# Fitting a nanobody to pyruvate synthase subunit PorB

The site on bacterial pyruvate synthase subunit PorB posed a problem of mixed chemistry. A helix and a neighbouring strand presented hydrophobic side chains, with histidine, serine and glutamate among them. A binder had to cover the nonpolar surface without leaving buried polar groups short of partners.

All structures and outcomes described here were computed, and none was tested by experiment.

Target sequence: MIAAHDVPYVAQTTFVQNFKDLHIKSEKAIYTPGAAFLNIMAPCPRGWRYATPDIMEICKLGVETCYWPLFEVAEGKWILNYEPKKKLPIEEFLRPQGRFKHMFKKENEYLIEEFQKEVDRRWEELLFKCSR

Starting nanobody: QVQLQESGGGLVQAGGSLRLSCAASGSSFDFFLMGWYRQAPGKEREFVATIYSFGITFYADSVKGRFTISRDNAKNTVYLQMNSLKPEDTAVYYCAVLAIRPGGFGFLRVYWGQGTQVTVSS

Computed backbone of the complex, before any changes:
């Protein structure tokens, strides 16, 4: 995650799943003097190896697993824009994408567990930053 | 560096139409978002319309149904077709873009045009 130091406005959003969130953050970036950073999950069907009609679902799973949380940092303040009511397990985000196919082999099952631990660690860190 | 050149402003009677154009230039930039903003004397600059490189558009409530934003990605040019103009649309209209360099993933720079005057006489 790119740190918010020295960038006046930082936000994380999705490409197609939530156009309202994208629009609001883009408008904030437009009105921010200086630089802004928008971290946008923009799925690439070829590189991510999923069917193009699934783009909306992939973005949704990224948000609902907390792999790609929706948040912003403005004037040093961290704001969580969406908290899932039920945090989905990371394998739901991984399974539809061919680039992660190797992780579902029996000998690689531990990689999914390690991925889940890292997602959970980053999510808790974000919740802590947003609570201050 | 990105340079923006607006054109198409002018004086028009109420009920008339104008089409604004804004050509964006700058080597090795992708223009993620292009849009139009306006500022009337004594007022803050306000959102009019934006269009993303993938075609999604947004409009201020005050212009919906009267204004249409479009873009030509090959020419990096954004247009604002303004129909049924009202004296309240009188303002300097600014083009703005959020630009990203290839390989600069997520780092956006805002660039503004110099503005073009639109005057709608009653």
């Amino acid at each position: 995650m790119i740190a918010a130091h020295d960038v006046p406005y930082v936000a994380q959003t999705t490409f197609v799943q939530n156009f309202k969130d994208l629009h609001i953050k883009s408008e904030k970036a437009i009105y921010t003097p200086g630089a802004a950073f928008l971290n946008i999950m923009a799925p690439c069907p070829r590189g991510w190896r999923y069917a193009t009609p699934d783009i909306m679902e992939i973005c949704k799973l990224g948000v609902e697993t907390c792999y790609w949380p929706l948040f912003e940092v403005a004037e040093g303040k961290w704001i969580l824009n969406y908290e899932p009511k039920k945090k989905l397990p990371i394998e739901e985000f991984l399974r539809p994408q061919g680039r992660f196919k190797h992780m579902f082999k029996k000998e690689n099952e531990y990689l999914i567990e390690e991925f889940q631990k890292e997602v959970d660690r980053r999510w808790e860190e974000l919740l802590f930053k947003c609570s201050r | 560096q990105v340079q923006l050149q607006e054109s198409g402003g002018g004086l028009v009677q109420a009920g008339g139409s104008l089409r604004l154009s804004c050509a964006a230039s700058g080597s090795s930039f992708d223009f993620f978002l292009m849009g139009w903003y306006r500022q009337a004397p004594g007022k803050e600059r306000e959102f009019v319309a934006t269009i993303y490189s993938f075609g999604i558009t947004f409009y201020a409530d005050s212009v919906k149904g009267r204004f249409t934003i479009s873009r030509d990605n090959a020419k990096n040019t954004v247009y604002l077709q303004m129909n049924s103009l009202k004296p309240e649309d009188t303002a300097v209209y600014y083009c703005a873009v959020l630009a990203i360099r290839p390989g600069g993933f997520g780092f956006l720079r805002v660039y503004w045009g110099q503005g073009t005057q639109v005057t709608v006489s009653s």

Residues were numbered sequentially along each chain, without an antibody numbering scheme. Every substitution was made in the nanobody, mostly in its binding loops, CDR1 to CDR3. Each mutant was built from and compared with the working design, the best sequence up to that point.

## Mutant 1

Relative to the starting design, Leu108Arg+Val110Phe made the nanobody a poorer predicted binder. In CDR3, Leu108 had packed against target Leu38 and formed a backbone hydrogen bond with target Ala36, while Val110 had rested on target Ile30. The mutant could not be placed reliably. Charge beside a nonpolar strand or crowding at the helix may have been responsible.

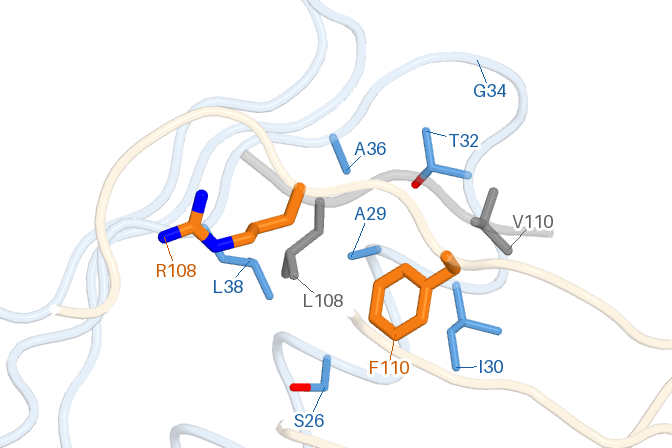
Leu108Arg+Val110Phe is shown near target Ile30, Ala36 and Leu38, with old side chains gray, new ones orange and target residues blue. Only one of the repeated predictions is pictured each time, with dashes for its possible hydrogen bonds; the text goes by what most predictions agree on, which may be fewer bonds.

## Mutant 2

Taken as a set, Tyr52Leu+Leu98Val+Leu108Phe appeared to disfavor binding in the model. Tyr52 of CDR2 had covered target Leu22 and hydrogen-bonded to target Ser26, and Leu98 of CDR3 had spanned target Ser26, Ala29 and Ile30. No dependable complex emerged. The smaller replacements may have left the helix poorly covered, or the new ring may have fitted badly against target Leu38.

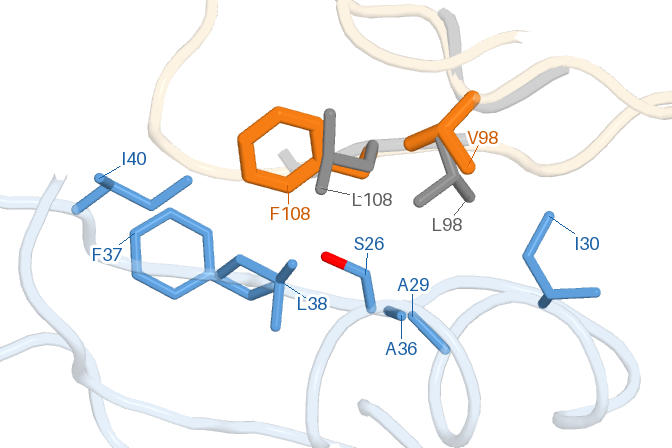
Leu98Val and Leu108Phe are overlaid on the earlier pose, near target Ser26, Ile30 and Leu38.

## Mutant 3

Phe58Ala+Leu98Tyr+Gly106Asp was predicted to make a much looser binder. Phe58 of CDR2 had lain against target Phe19 and His23, and Gly106 of CDR3 had bonded to the backbone of target Leu38. The new arrangement was uncertain, but removing a ring, enlarging a packed leucine and restricting a flexible backbone were all plausible costs.

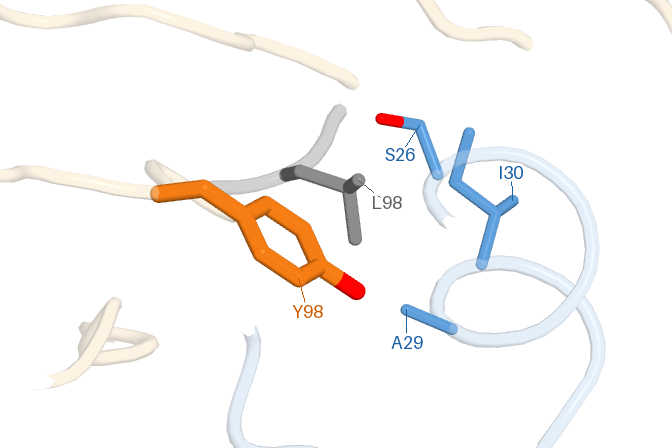
Leu98Tyr is shown beside target Ser26, Ala29 and Ile30.

## Mutant 4

For Phe32Leu+Thr50Ile+Tyr52Glu+Gly106Asn, the prediction was far weaker binding. Phe32 of CDR1 had contacted target Leu22 and Ile40, whereas Thr50 of CDR2 had only grazed target His23 and Glu27. Without a trustworthy structure the cause remained open, although exchanging the ring at position 52 for a carboxylate seemed ill suited to target Leu22.

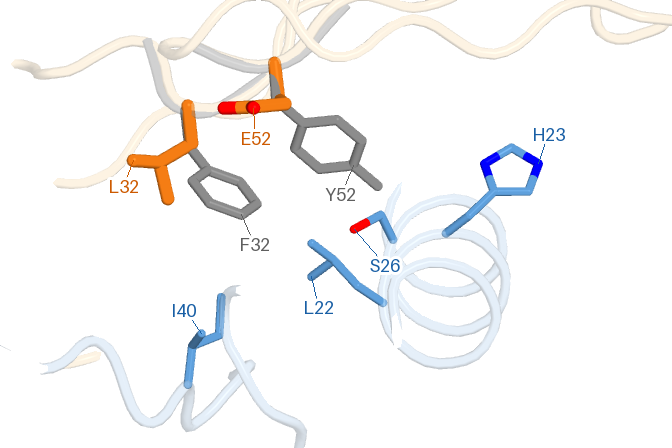
Tyr52Glu and Phe32Leu are superimposed on the earlier pose, with target Leu22, Ser26 and Ile40.

## Mutant 5

Phe58Thr+Ala96Met+Gly106Leu+Leu108Tyr sharply reduced the computed affinity. Ala96 of CDR3 had scarcely reached target Ile30. The mutant gave up the ring facing target Phe19 and added bulk at both positions that had bonded to the target strand. That bulk may have obstructed backbone pairing, but the model settled on no clear orientation.

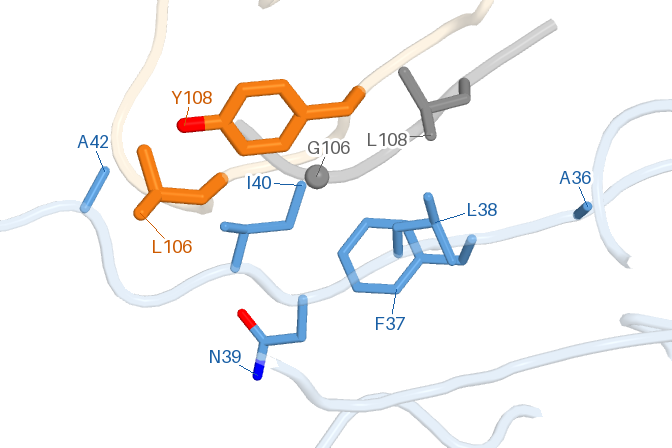
Gly106Leu and Leu108Tyr appear alongside target Ala36, Phe37, Leu38 and Ile40.

## Mutant 6

Compared with the working design, Tyr52Ile+Phe58Ser+Phe105Leu gave a far poorer predicted binder. Phe105 of CDR3 had only brushed target Phe37, while the two CDR2 rings had covered target Phe19, Leu22, His23 and Ser26. Losing that cover seemed the likelier explanation, though the mutant's own contacts could not be established.

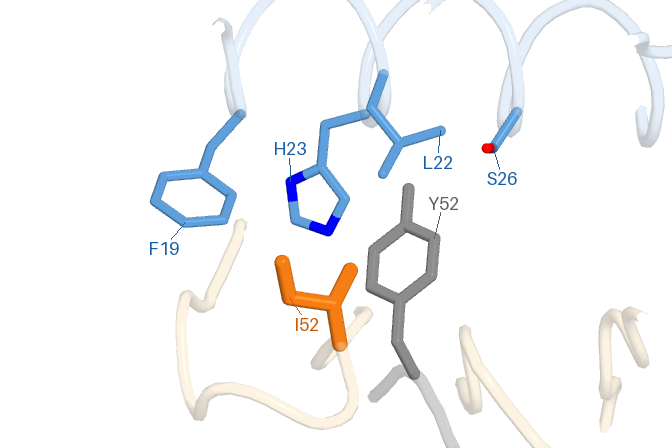
Tyr52Ile is shown with target Phe19, Leu22, His23 and Ser26.

## Mutant 7

Together, Leu33Phe+Tyr52Lys+Val97Pro+Leu108Ile appeared to disfavor modelled binding strongly. Leu33 of CDR1 and Val97 of CDR3 had made only glancing contact with target Ile30. The binding mode was unresolved. Lysine may have brought unwelcome charge beside target Leu22, and proline, which lacks a backbone NH, may have distorted the base of CDR3.

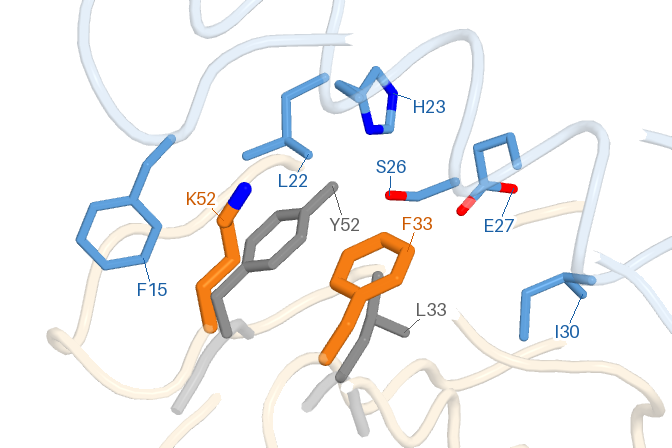
Tyr52Lys and Leu33Phe are laid onto the earlier pose, near target Leu22, Ser26 and Ile30.

## Mutant 8

Leu98Tyr+Phe107Tyr was expected to bind much more loosely, and it yielded no reliable structure. Phe107 of CDR3 had met target Phe37, a nonpolar setting for an added hydroxyl. As in mutant 3, tyrosine may also have been too large for the space that binder Leu98 had filled beside target Ala29 and Ile30.

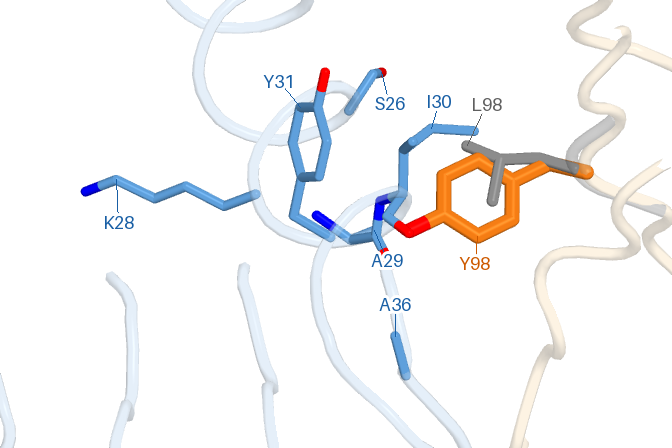
Leu98Tyr is overlaid on the earlier pose beside target Ser26, Ala29 and Ile30.

## Mutant 9

The Phe32Met+Ile56Thr+Phe105Trp mutant bound less well in the prediction. Ile56 of CDR2 had packed against target Phe19, and threonine offered less nonpolar surface for that role. Flexible methionine replaced the ring that had touched target Leu22 and Ile40, while tryptophan enlarged a marginal residue. The geometry was too uncertain to distinguish these effects.

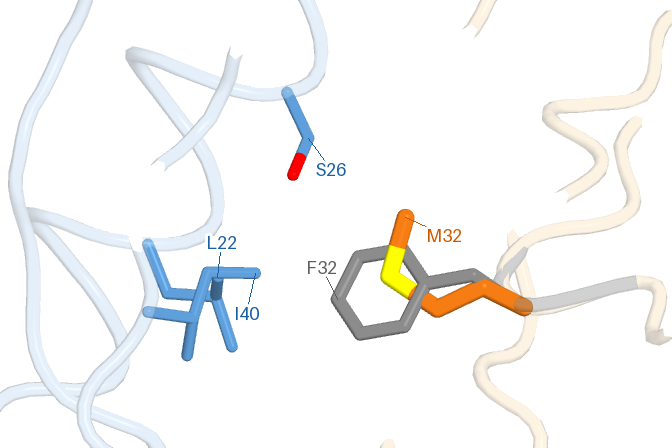
Phe32Met is placed on the earlier pose with target Leu22, Ser26 and Ile40.

## Mutant 10

Phe32Tyr+Phe105Ile+Phe107Met+Leu108Glu greatly lowered the predicted affinity. Binder Phe107 and Leu108 had covered target Phe37 and Leu38, so losing a ring and introducing a charge probably matched the strand poorly. No credible complex was available to check this, and the starting sequence remained the working design.

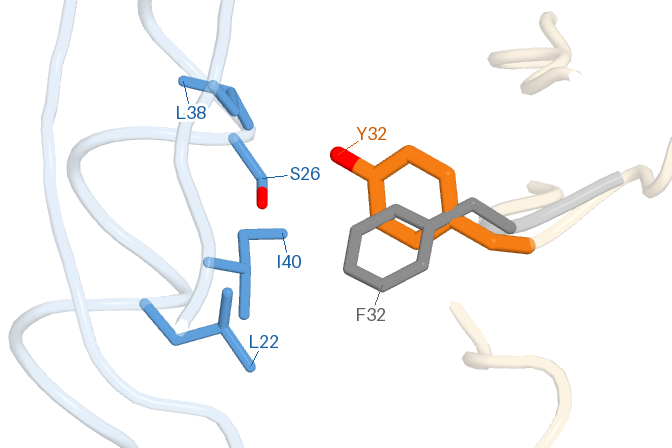
Phe32Tyr is superimposed on the earlier pose, near target Leu22, Leu38 and Ile40.

## Mutant 11

Relative to the working design, Ile56Leu+Ile100Val made a better predicted binder. Binder Leu56 packed against target Phe19 as isoleucine had, and position 100 in CDR3 had no stable target contact before or after. Moving the side-chain branch outward may have improved the fit to the ring, but the contacts did not explain the gain. Both substitutions were carried forward.

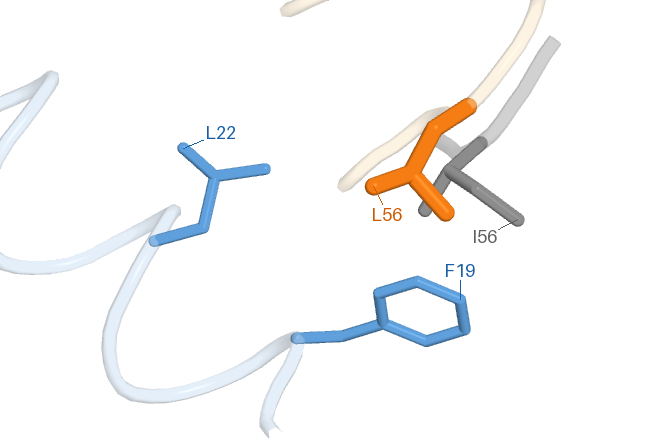
Ile56Leu is shown beside target Phe19 and Leu22.

## Mutant 12

As a pair, Tyr52Phe+Phe105Ser appeared to disfavor computed binding. Without its hydroxyl, binder residue 52 lost hydrogen bonds to target Ser26 and the backbone of target Leu22. Its ring still covered both and now reached target His23, which gained a hydrogen bond from binder Thr50. Position 105 stayed marginal, but binder Phe107 lost the working design's contact with target Ile2. The losses apparently outweighed the gains, and the pair was dropped.

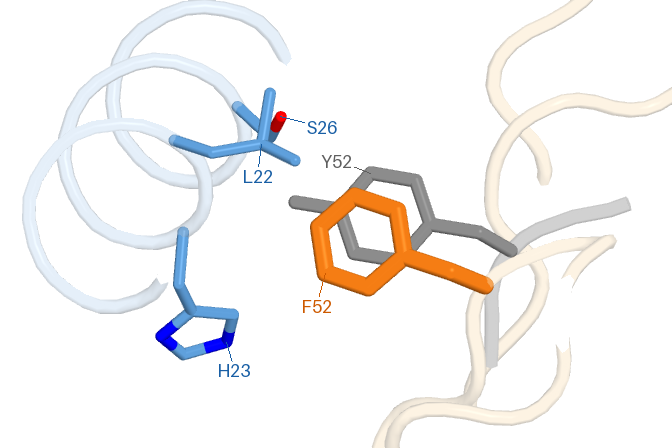
Tyr52Phe is shown against target Leu22, His23 and Ser26.

## Mutant 13

Phe107Ile+Val110Ile was predicted to loosen binding greatly. Binder Ile110 still met target Ile30, but Ile107 hardly reached target Phe37 and no longer packed against target Ile2. Although binder Phe32 gained target Phe15, binder Leu98 lost target Ala29, and the hydrogen bonds from binder Tyr52 and Gly106 to the target backbone disappeared. The ring at 107 may therefore have helped to seat the wider interface.

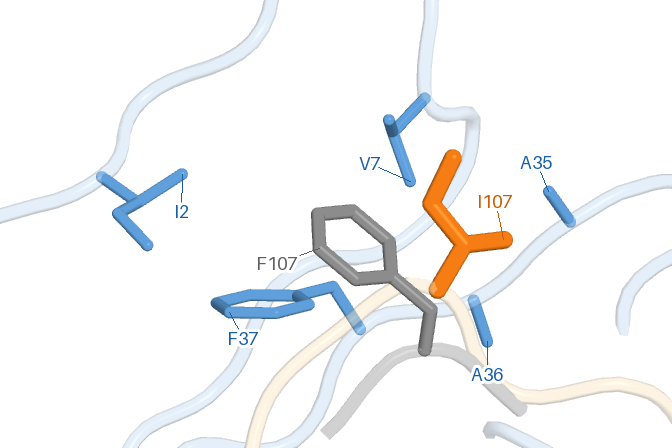
Phe107Ile is shown among target Ile2, Val7, Ala35 and Phe37.

## Mutant 14

With Ser28Thr+Phe58Asn+Leu98Ala+Phe107Ile, modelled binding was far worse. Binder Asn58 kept target His23 but lost target Phe19, binder Ala98 fell short of the helix, and binder Ile107 met target Ala35 in place of Ile2 and Phe37. Binder Gly106 again lost its backbone bond, while position 28 in CDR1 stayed off the interface. Shrinking three hydrophobic side chains probably removed too much packing.

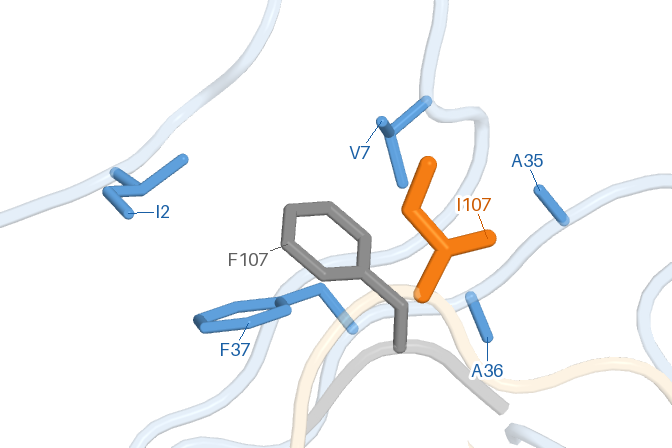
Phe107Ile appears with target Ile2, Ala35 and Phe37.

## Mutant 15

Tyr52Phe+Pro102Arg+Val110Ser enhanced the predicted affinity and became the working design. Binder Ser110 preserved valine's contact with target Ile30 and added a hydrogen bond to that residue's backbone. Binder Phe52 again traded its hydrogen bonds for packing on target His23, to which binder Thr50 bonded. Elsewhere, binder Phe107 gained target Val7, binder Arg109 gained target Ala35, and binder Phe54 lost target Phe15.

Arg102 of CDR3 made no lasting contact. Since Tyr52Phe had also featured in the weaker mutant 12, the serine bond was an attractive explanation, though it was not tested alone.

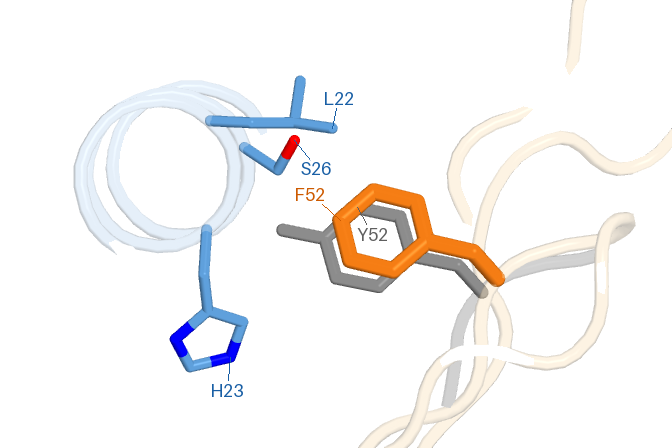
Tyr52Phe is drawn beside target Leu22, His23 and Ser26.

## Mutant 16

Against this working design, Phe58Pro+Leu98Ile+Leu108Gly made a much poorer predicted binder. The original side chains had covered target Phe19 and His23, the helix around target Ala29, and target Leu38, respectively. The mutant had no well-defined placement, but proline and glycine probably both removed packing surface and disturbed the backbone.

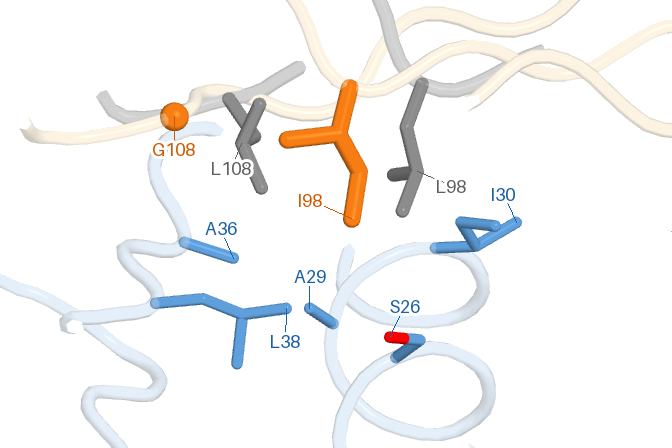
Leu98Ile and Leu108Gly are shown near target Ala29, Ile30, Ala36 and Leu38.

## Mutant 17

Taken together, Ser28Thr+Phe29Tyr+Arg101Glu+Phe105Ser appeared to favor binding in the model, and all four were kept. Positions 28 and 29 in CDR1 and 101 in CDR3 had no persistent target contact in either form, and position 105 lost its faint touch on target Phe37. Binder Phe58, however, gained target Lys20, and binder Phe107 gained target Ala35. The benefit was presumably indirect, perhaps through loop shape or charge.

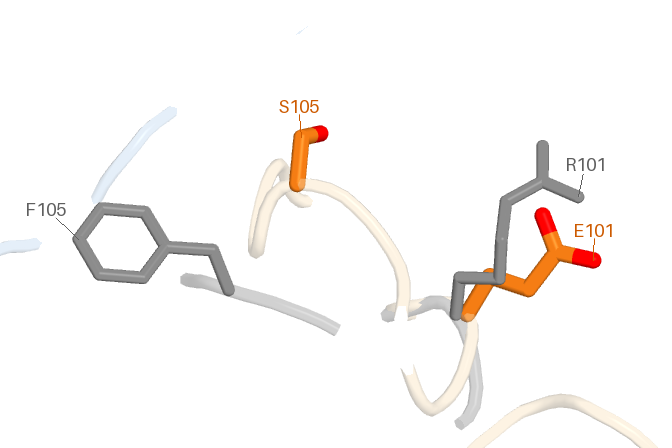
Phe105Ser and Arg101Glu are shown with the old binder laid onto the new pose and no target residue near enough to draw.

## What the target asked of a binder

Mutant 17 was the best design overall, predicted to bind far better than the start. It carried Ser28Thr+Phe29Tyr+Tyr52Phe+Ile56Leu+Ile100Val+Arg101Glu+Pro102Arg+Phe105Ser+Val110Ser.

Final nanobody: QVQLQESGGGLVQAGGSLRLSCAASGSTYDFFLMGWYRQAPGKEREFVATIFSFGLTFYADSVKGRFTISRDNAKNTVYLQMNSLKPEDTAVYYCAVLAVERGGSGFLRSYWGQGTQVTVSS

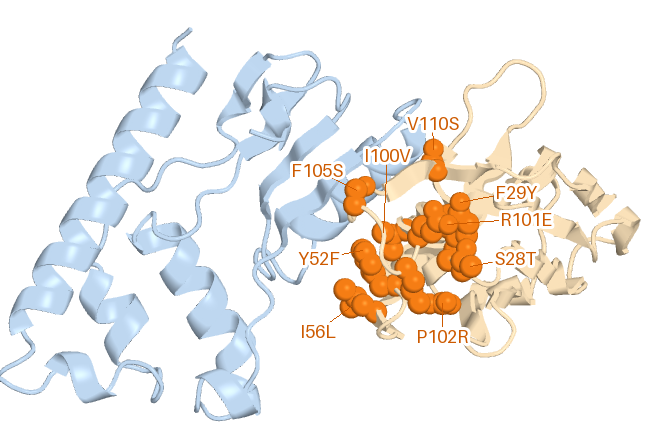
The final complex is shown with the target pale blue, the binder pale orange and the side chains that differ from the start as orange spheres.

Along the target surface from Phe19 to Ile30, the predictions favored aromatic rings at binder positions 52 and 58 and leucines at 56 and 98. At the strand, they favored binder Phe107, lying among target Ile2, Val7, Ala35 and Phe37, and binder Leu108, which covered target Leu38 and paired with the backbone of target Ala36. Binder Phe32 and Gly106 were replaced only in poorer mutants, and framework Phe47 and Trp112 supplied further packing.

The favored polar contacts came from neutral hydroxyl-bearing residues: binder Tyr37 to target Glu27, binder Thr50 to target His23, and binder Ser110 to the backbone of target Ile30. New charges were accepted at binder positions 101 and 102, away from the interface.

The predictions disfavored designs with charge at binder position 52 or 108, tyrosine or a shorter side chain at 98, or no ring at 52, 58 or 107. Because every mutant combined substitutions, these preferences were inferred from recurring patterns. Overall, the models favored keeping the large hydrophobic contacts intact and refining the residues around them.